Nanobody design against a Fusobacterium BioG family esterase

A tryptophan on a strand at the very start of the target chain is the landmark of this site, with helices bearing phenylalanines and charged residues nearby. The target is a pimeloyl-ACP methyl esterase of the BioG family from an unclassified Fusobacterium, possibly one domain of it, and the binder is a 122-residue nanobody, numbered sequentially along its chain. All structures and outcomes here come from computation, and none has been measured.

Target sequence: MGWSFGCWYLTKYLIDNSIKTDKAIAINGHSKTIGKYGIAPKMFNLTLDTLTYENLLKFYENMGIDREIFIPKRDFNSIKDELEIFGKNYKEMGNIFNFAFVGENDRIIPGKKQIRYWKENDISPYILQCEHYPFIQKDMFNTIIKRVQNELSK

Starting nanobody: QVQLQESGGGLVQAGGSLRLSCAASGTTGIIPPAGWYRQAPGKERELVASITRGGSTYYADSVKGRFTISRDNAKNTVYLQMNSLKPEDTAVYYCAVLELHGRLHGILALYWGQGTQVTVSS

The two are predicted to dock like this:
Amino acid sequence: MGWSFGCWYLTKYLIDNSIKTDKAIAINGHSKTIGKYGIAPKMFNLTLDTLTYENLLKFYENMGIDREIFIPKRDFNSIKDELEIFGKNYKEMGNIFNFAFVGENDRIIPGKKQIRYWKENDISPYILQCEHYPFIQKDMFNTIIKRVQNELSK
Amino acid sequence: QVQLQESGGGLVQAGGSLRLSCAASGTTGIIPPAGWYRQAPGKERELVASITRGGSTYYADSVKGRFTISRDNAKNTVYLQMNSLKPEDTAVYYCAVLELHGRLHGILALYWGQGTQVTVSS
């Protein structure tokens, strides 16, 4: 499953390696995450230009991800460099996802823009009452994992 | 690669208690969102309880008030305290975690333990 920019990286990986699948799953992301279906390019560049270790930690903390293990302070510059490289190498790609979950209240990759992406790719996404990272909410583990298990068992 | 080892299953009489443990290894961090599932013979695997990174819990109605999910982040271990056990609780119990791989780009991988048998005799 891809989440956020992980959806773009998963798309690139599958395309670059000529991998076909019928079980690719997207959560709050897709192959066109910067532009009309996602984050405005100016907002992405502003986010990169103003990124600090402290606001990166706060972002992950609000999502319930342990910042002490994922984002050591010594790694901040390499993480910022990865974001710069993402922006530099970014290109829009065609859809390779088979299933999608969209947080209706996602303000990082706006939920309405995600829904427009999926509609134009003839996919009916599962709409969730959540923000960008669903698993901060106690009911999302059951909701998402049950649906994923059902789709993977087909 | 994350690996999950369940322990603490066994045979117990109705009304008894068991504590299941799920030890995680090969993780990139503290235990991510985790859950306990169970599968009785001839039935589908069902969620019993789950816990968020922040400690918020969810329980299936059939176990609410009897079972408690918890975790110890220092040990990378998730627990399921099972009290007032009933014959209907007889199943193989599975631990599951949803690990985030990557920093700014996330691949979510669902990992399962091998299961531990819980048998509740009447």
């Amino acid at each position: 499953m891809g989440w956020s920019f992980g959806c773009w990286y998963l798309t690139k990986y599958l395309i670059d390696n000529s991998i076909k699948t019928d079980k690719a799953i997207a959560i709050n992301g897709h192959s066109k995450t910067i532009g009309k279906y996602g984050i405005a390019p100016k907002m992405f560049n502003l986010t990169l230009d103003t990124l600090t270790y402290e606001n990166l930690l706060k972002f992950y903390e609000n999502m319930g991800i342990d910042r002490e293990i994922f984002i050591p302070k010594r790694d901040f510059n390499s993480i910022k460099d990865e974001l710069e490289i993402f922006g530099k190498n970014y290109k829009e790609m065609g859809n390779i996802f088979n299933f999608a979950f969209v947080g209706e209240n996602d303000r990082i990759i706006p939920g309405k823009k995600q829904i427009r992406y999926w509609k134009e790719n003839d996919i009916s996404p599962y709409i969730l009452q959540c923000e960008h990272y669903p698993f901060i909410q106690k009911d999302m583990f059951n909701t998402i994992i049950k649906r994923v298990q059902n789709e993977l068992s087909k | 690669q994350v690996q999950l080892q369940e322990s603490g299953g066994g045979l117990v009489q109705a009304g008894g208690s068991l504590r299941l443990s799920c030890a995680a290894s090969g993780t990139t961090g503290i235990i991510p969102p985790a859950g306990w599932y169970r599968q009785a013979p001839g039935k589908e695997r069902e969620l019993v309880a789950s816990i968020t990174r922040g400690g918020s819990t969810y329980y299936a109605d059939s176990v609410k008030g009897r079972f408690t999910i918890s975790r110890d982040n220092a040990k990378n271990t998730v627990y399921l305290q099972m009290n007032s056990l009933k014959p209907e609780d007889t199943a193989v119990y599975y631990c599951a975690v949803l690990e985030l791989h990557g920093r700014l780009h996330g691949i979510l991988a669902l990992y399962w333990g091998q299961g531990t048998q819980v048998t509740v005799s009447s």

In the starting model, the nanobody's CDR3 makes backbone hydrogen bonds with the target's Met1 and Trp3 and reaches across to its Ile79, Glu82 and Leu83. CDR1, CDR2 and the framework cover the target's surface around Phe135, Lys138 and Phe141. Every replacement is in the nanobody, and each round is built on, and compared with, the best design so far.

Round 1. Gly29Asp with Arg103Val is predicted to be damaging. In CDR3, Arg103 has a salt bridge to the target's Glu82, hydrogen bonds to Tyr60 and Ser78, and packing against Ile79; valine offers only nonpolar contact with Tyr60 and Phe70. In CDR1, Asp29 gains a salt bridge to the target's Arg74 and hydrogen bonds to the backbone of Lys73 and Arg74. These may not repay the arginine's lost bonds, although the two effects cannot be separated.

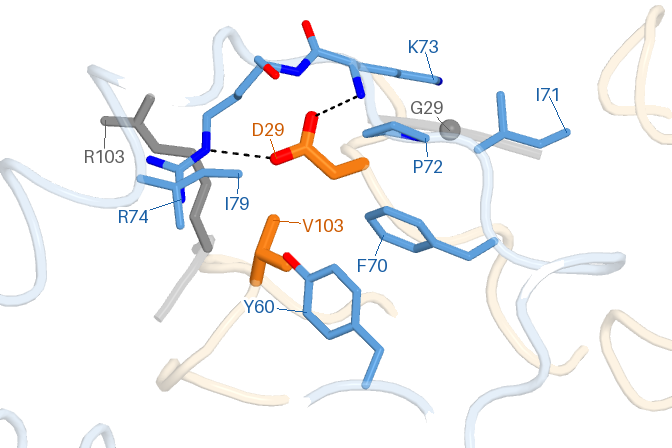
Arg103Val and Gly29Asp near the target's Tyr60, Phe70, Lys73 and Arg74, with old side chains gray, new ones orange and target residues blue. Only one of the repeated predictions is pictured each time, with dashes for its possible hydrogen bonds; the text goes by what most predictions agree on, which may be fewer bonds.

Round 2. Ala34Gly and Leu100Tyr together are predicted to be severely damaging. Leu100 in CDR3 rests on the target's Trp3, whereas Ala34 in CDR1 only grazes the target's Phe141. The variant cannot be placed reliably on the target, so its contacts are unknown. A tyrosine ring could crowd the tryptophan, or glycine could loosen CDR1.

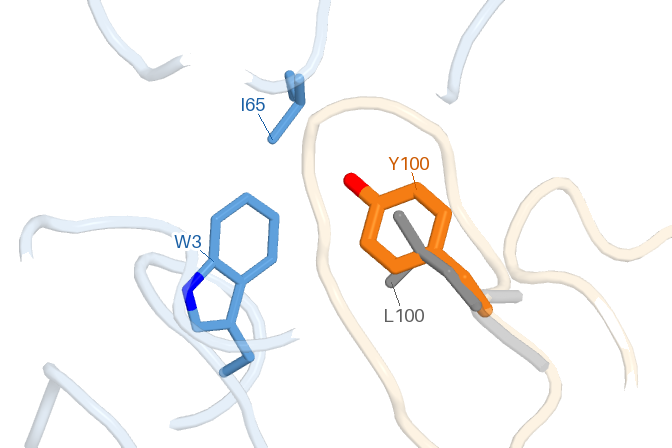
Leu100Tyr beside the target's Trp3 and Ile65.

Round 3. Gly29Met alone is predicted to be tolerated, with no real change. The glycine just brushes the target's Ile69, and methionine finds no lasting partner, so the extra hydrophobic surface apparently goes unused. The starting design remains the best design so far.

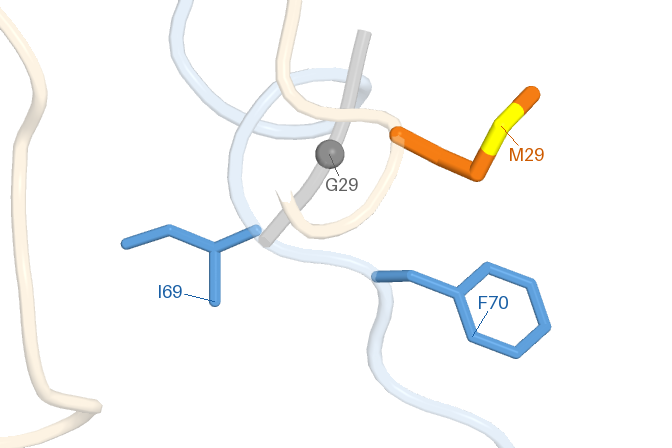
Gly29Met with the target's Ile69 and Phe70.

Round 4. Combining Leu100Ala with Leu104Thr is predicted to be severely damaging. Of these CDR3 leucines, the first covers the target's Trp3 and the second lies against its Ile79, Glu82 and Leu83. No dependable binding mode emerges for the variant. Both replacements remove nonpolar surface, which may leave the loop too little to grip with.

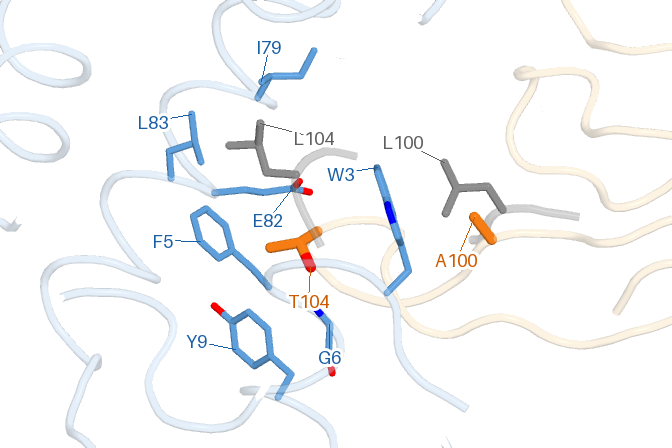
Leu104Thr and Leu100Ala among the target's Trp3, Tyr9, Ile79, Glu82 and Leu83.

Round 5. For Gly106Tyr with Ile107Val, the predicted effect is damaging. Gly106 in CDR3 pairs backbone to backbone with the target's Trp3, while Ile107 only skims the target's Met1, Gly2, Gly6 and Leu10. The variant's placement is uncertain. Such close backbone pairing may leave no room for a ring, though the valine could also contribute.

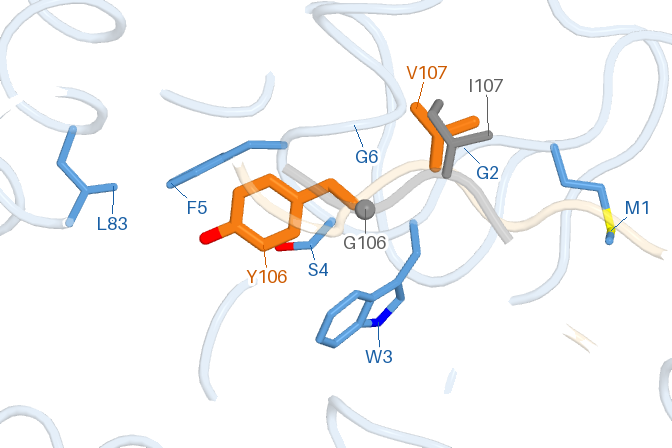
Gly106Tyr and Ile107Val along the target's Met1 to Gly6.

Round 6. Thr57Met paired with Leu100Arg is predicted to be severely damaging. Thr57 in CDR2 has only a glancing contact with the target's Lys138, and the variant yields no trustworthy complex. I suspect the long, charged arginine is a poor substitute for leucine against the target's Trp3, but the pair does not establish that.

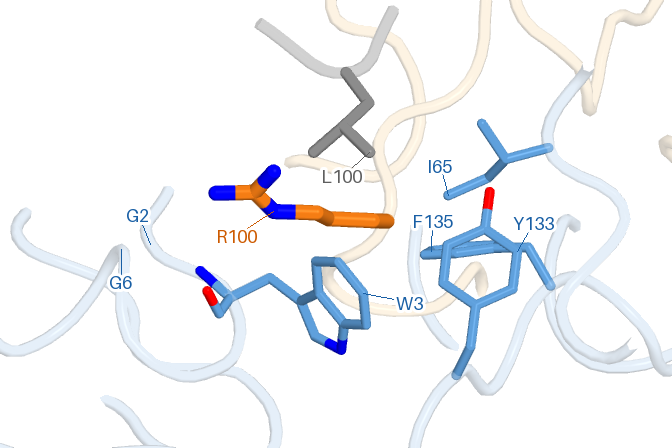
Leu100Arg near the target's Trp3, Tyr133 and Phe135, with the variant laid onto the earlier design's pose.

Round 7. Leu98Glu and Arg103Tyr, both in CDR3, are together predicted to be severely damaging, and the model settles on no convincing pose. Leu98 sits against the target's Phe135 and Ile145, where a carboxylate would probably be costly to bury. Tyrosine at 103 cannot reproduce the salt bridge to the target's Glu82. Either could account for the result.

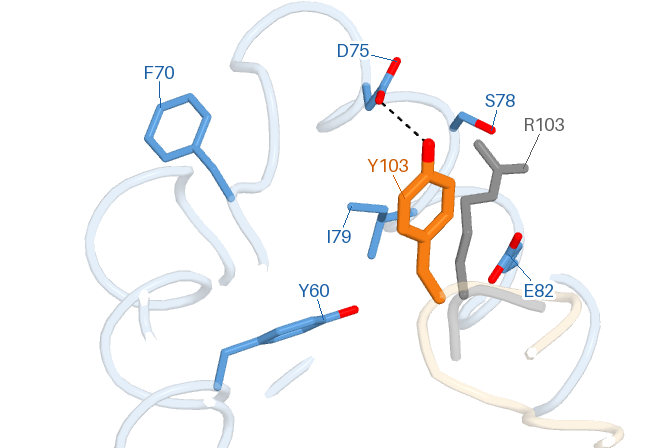
Arg103Tyr with the target's Tyr60, Asp75, Ser78, Ile79 and Glu82.

Round 8. Gly106Leu on its own is predicted to be damaging. As with tyrosine here, no reliable pose is found, and this time the position is isolated. The likely reading is that hydrogen bonding to the backbone of the target's Trp3 depends on glycine's small size or its freedom of backbone conformation.

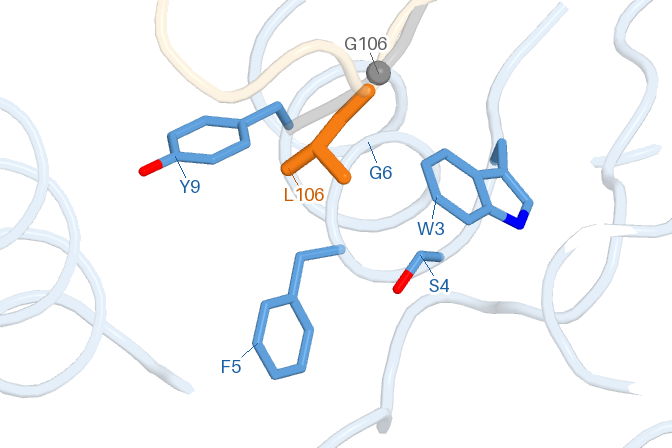
Gly106Leu next to the target's Trp3, Phe5, Gly6 and Tyr9.

Round 9. Thr28Met with Leu100Gln is predicted to be damaging. Neither residue at CDR1 position 28 keeps contact with the target. Gln100 still lies on the target's Trp3, so a side chain near leucine's size can fit, although its polar amide may suit the ring less well. The nanobody's Arg53 also loses its packing on the target's Gly64 and Asp66.

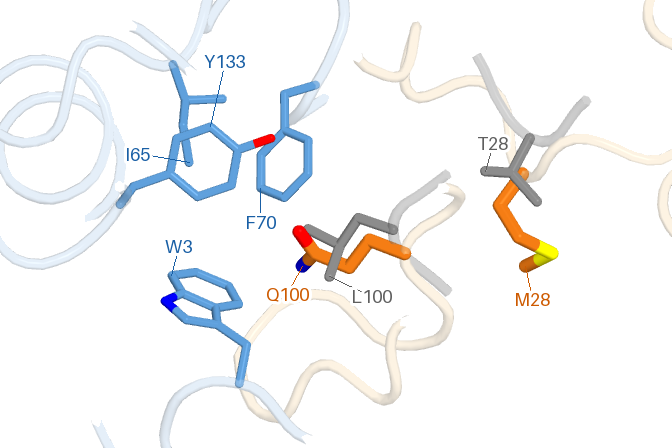
Leu100Gln and Thr28Met, with the target's Trp3, Ile65, Phe70 and Tyr133.

Round 10. The pairing of Gly35Phe and Leu100Trp is predicted to be severely damaging, and leaves the binding mode unresolved. Gly35 in CDR1 lies just within reach of the target's Phe141, and Leu100 already touches the target's Trp3, so either new ring could cause crowding. Larger, smaller and more polar residues at 100 have all fared worse than leucine, though always alongside another replacement.

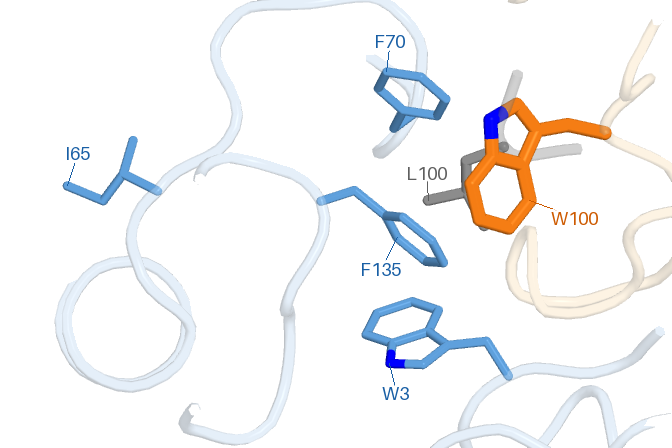
Leu100Trp with the target's Trp3, Ile65, Phe70 and Phe135.

Round 11. Pro33Val with Leu104Pro is predicted to be advantageous. In CDR1, valine keeps proline's contacts with the target's Phe135 and Phe141. Pro104 leaves the target's Ile79, Glu82 and Leu83 for Tyr9, and its ring may help set the CDR3 turn. The framework's Tyr37 also gains a hydrogen bond to the target's Asn142. Neither replacement can be credited alone, and both are carried forward.

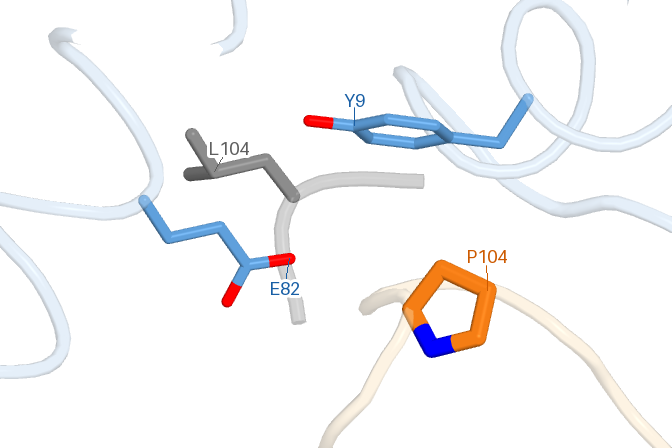
Leu104Pro near the target's Tyr9 and Glu82, with the old binder laid onto the new pose.

Round 12. Arg53Asn and Tyr58Asn, both in CDR2, are jointly predicted to be advantageous. Arg53 by now only grazes the target's Glu68, Ile69 and Phe70, whereas asparagine settles against Ile69. Asn58 keeps tyrosine's contact with the target's Lys138 and adds a hydrogen bond to its backbone, which a short amide seems well placed to reach. In CDR3, Pro104 shifts to the target's Leu83 as His105 takes over Tyr9. This becomes the best design so far.

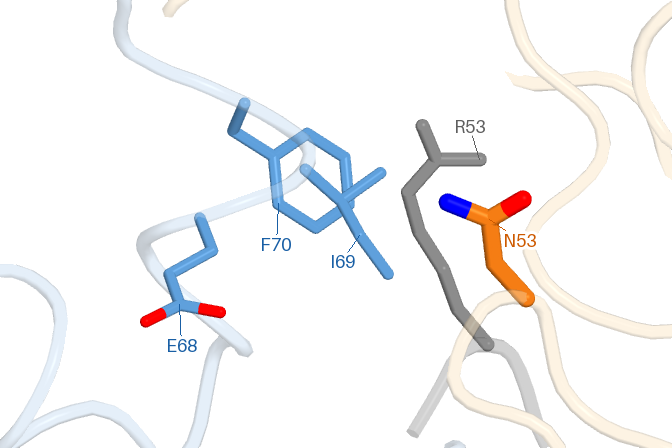
Arg53Asn beside the target's Glu68, Ile69 and Phe70.

Round 13. Making Pro32Ile and Asn53Arg together is predicted to be advantageous, and both are kept. Ile32 in CDR1 retains the contact with the target's Phe135, offering it a larger hydrophobic side chain. The restored Arg53 now engages the target's Glu68, packing against it and hydrogen bonding through both backbone and side chain. Either the packing at 32 or the better-seated CDR2 could supply the gain.

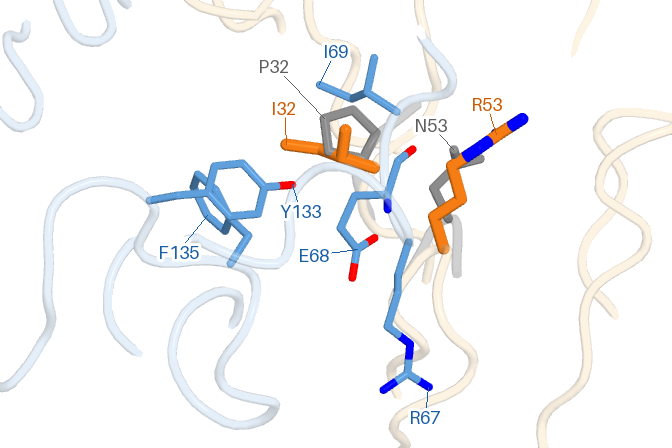
Asn53Arg and Pro32Ile with the target's Arg67, Glu68, Ile69 and Phe135.

Round 14. Ser50Ala with Leu98Ile is predicted to be damaging. Ala50 in CDR2 packs on the target's Phe141, which serine scarcely touches, and Ile98 adds the target's Ile145 to leucine's Phe135 and Phe141. These added contacts do not explain the decline. Isoleucine's branching close to the backbone may fit awkwardly, and the nanobody's Arg53 loses its backbone hydrogen bond to the target's Glu68.

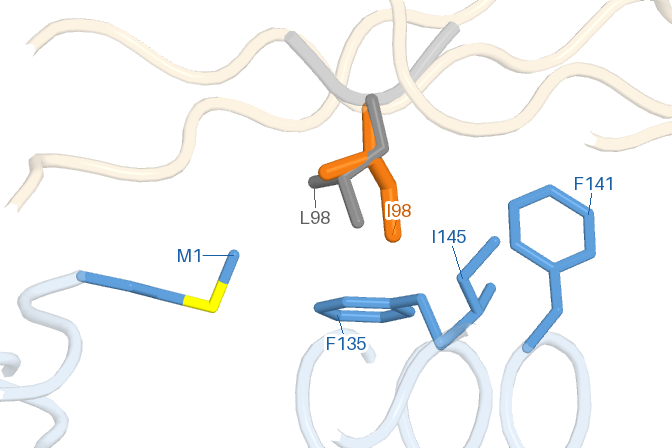
Leu98Ile among the target's Met1, Phe135, Phe141 and Ile145.

Round 15. Leu98Phe and Leu108Phe in CDR3 are predicted to be tolerated, leaving the design about level. Phe98 extends to the target's Met1, Ile144 and Ile145. Phe108 preserves the backbone bond to the target's Met1 and the packing on Met1, Trp3 and Phe135, while also reaching Ile27, Tyr133 and Pro134. There is apparently room for both rings, but the broader contact brings no gain and the leucines stay.

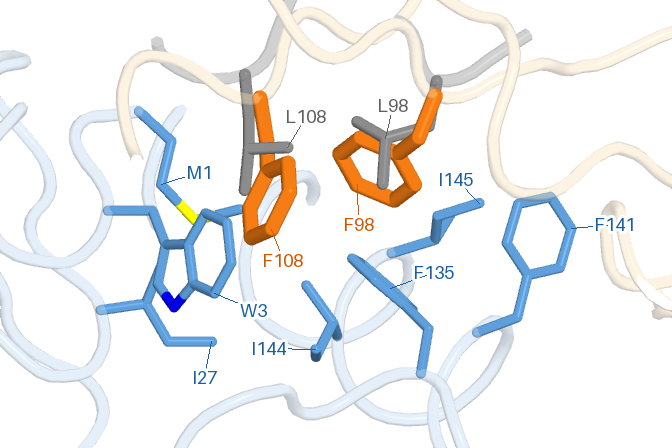
Leu108Phe and Leu98Phe with the target's Met1, Trp3, Ile27, Phe135 and Phe141.

Round 16. The single replacement Arg53Leu is predicted to be tolerated, with essentially no change. Leucine still lies against the target's Glu68 but makes none of arginine's hydrogen bonds. This suggests that those bonds and the positive charge add little net benefit. The best design so far keeps Arg53.

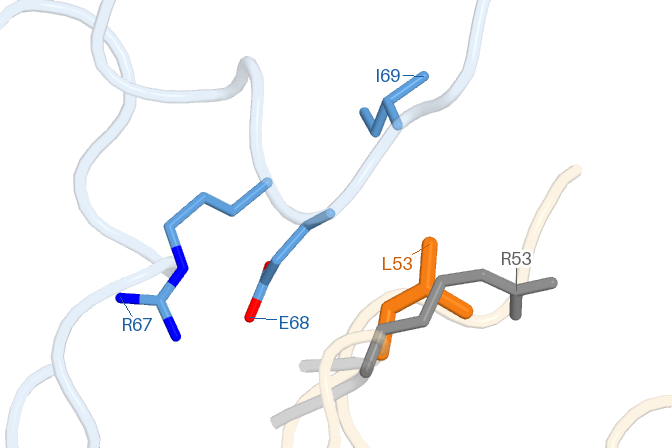
Arg53Leu beside the target's Arg67, Glu68 and Ile69.

Round 17. Val33Pro, made alone, is predicted to be advantageous and is carried forward. Both residues touch the target's Phe135 and Phe141, so proline may help by stiffening CDR1 or fitting the rings more closely. Elsewhere, the nanobody's Thr52, Ala96 and Pro104 gain contact with the target's Lys138, Phe141 and Phe5, respectively, while a few other contacts lapse. The result hints that Leu104Pro drove the gain in round 11, although the background has since changed.

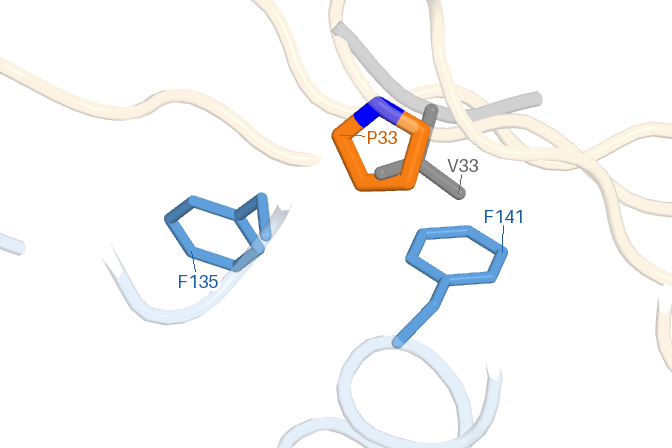
Val33Pro against the target's Phe135 and Phe141.

Round 18. Ser56Glu with Leu98Phe is predicted to be tolerated, with no appreciable difference. Ser56 in CDR2 hardly reaches the target's Lys138, while glutamate forms a salt bridge with Arg67. Phe98 again spreads to the target's Met1, Ile144 and Ile145. Water may compete with the salt bridge, and the ring may offer little beyond what leucine covers. Neither is kept.

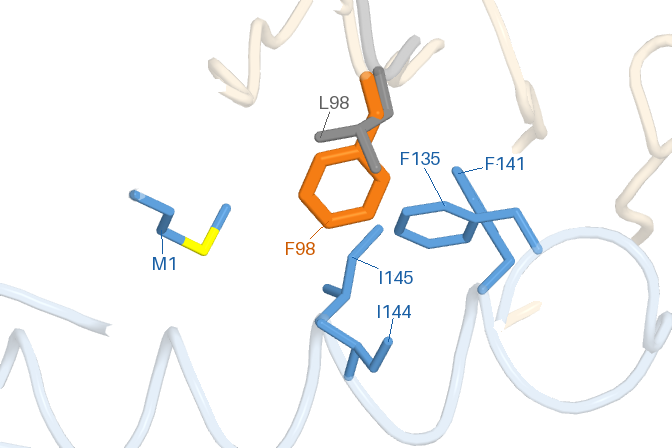
Leu98Phe with the target's Met1, Phe135, Phe141, Ile144 and Ile145.

The best design overall is that of round 17, which is predicted to be far better than the start and has a confidently modelled interface. With positions 33 and 53 restored, its net replacements are Pro32Ile, Tyr58Asn and Leu104Pro.

Final nanobody: QVQLQESGGGLVQAGGSLRLSCAASGTTGIIIPAGWYRQAPGKERELVASITRGGSTNYADSVKGRFTISRDNAKNTVYLQMNSLKPEDTAVYYCAVLELHGRPHGILALYWGQGTQVTVSS

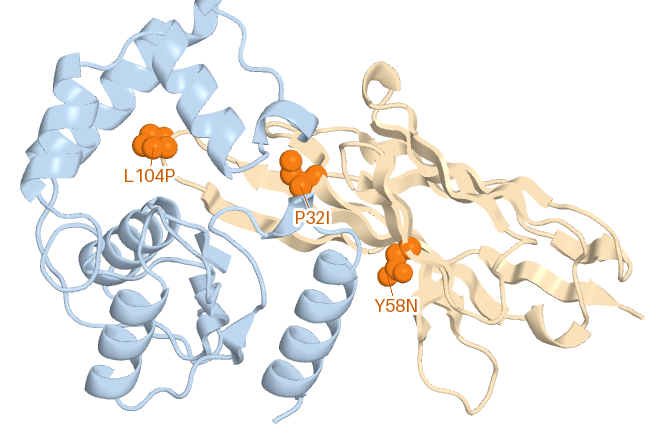
The whole final complex, with the target pale blue, the binder pale orange and side chains that differ from the start as orange spheres.

Against this target, the predictions favor a CDR3 that pairs its backbone with the target's Met1 and Trp3. That calls for glycine at nanobody position 106, with a medium-sized nonpolar residue at 100 and leucine or phenylalanine at 108, both lying on the tryptophan. Proline at 104 suits the target's Phe5 and Leu83, and arginine at 103 pairs with a target carboxylate, Asp75 in the final model.

The target's Phe135 and Phe141 form the other hydrophobic anchor, best met by the nanobody's Ile32, Pro33 and Leu98, with phenylalanine acceptable at 98. Around them, the favored design has Tyr37 hydrogen bonding to the target's Asn142, a short polar residue at 58 against the target's Lys138, and arginine or leucine at 53 against the target's Glu68.

The predictions argue most directly against a bulky side chain at 106 and valine in place of Pro33. From paired replacements, they also discourage giving up Leu100 or Arg103, putting glutamate or isoleucine at 98, and adding bulk at 35. Extra contacts or a new salt bridge do not in themselves improve predicted binding.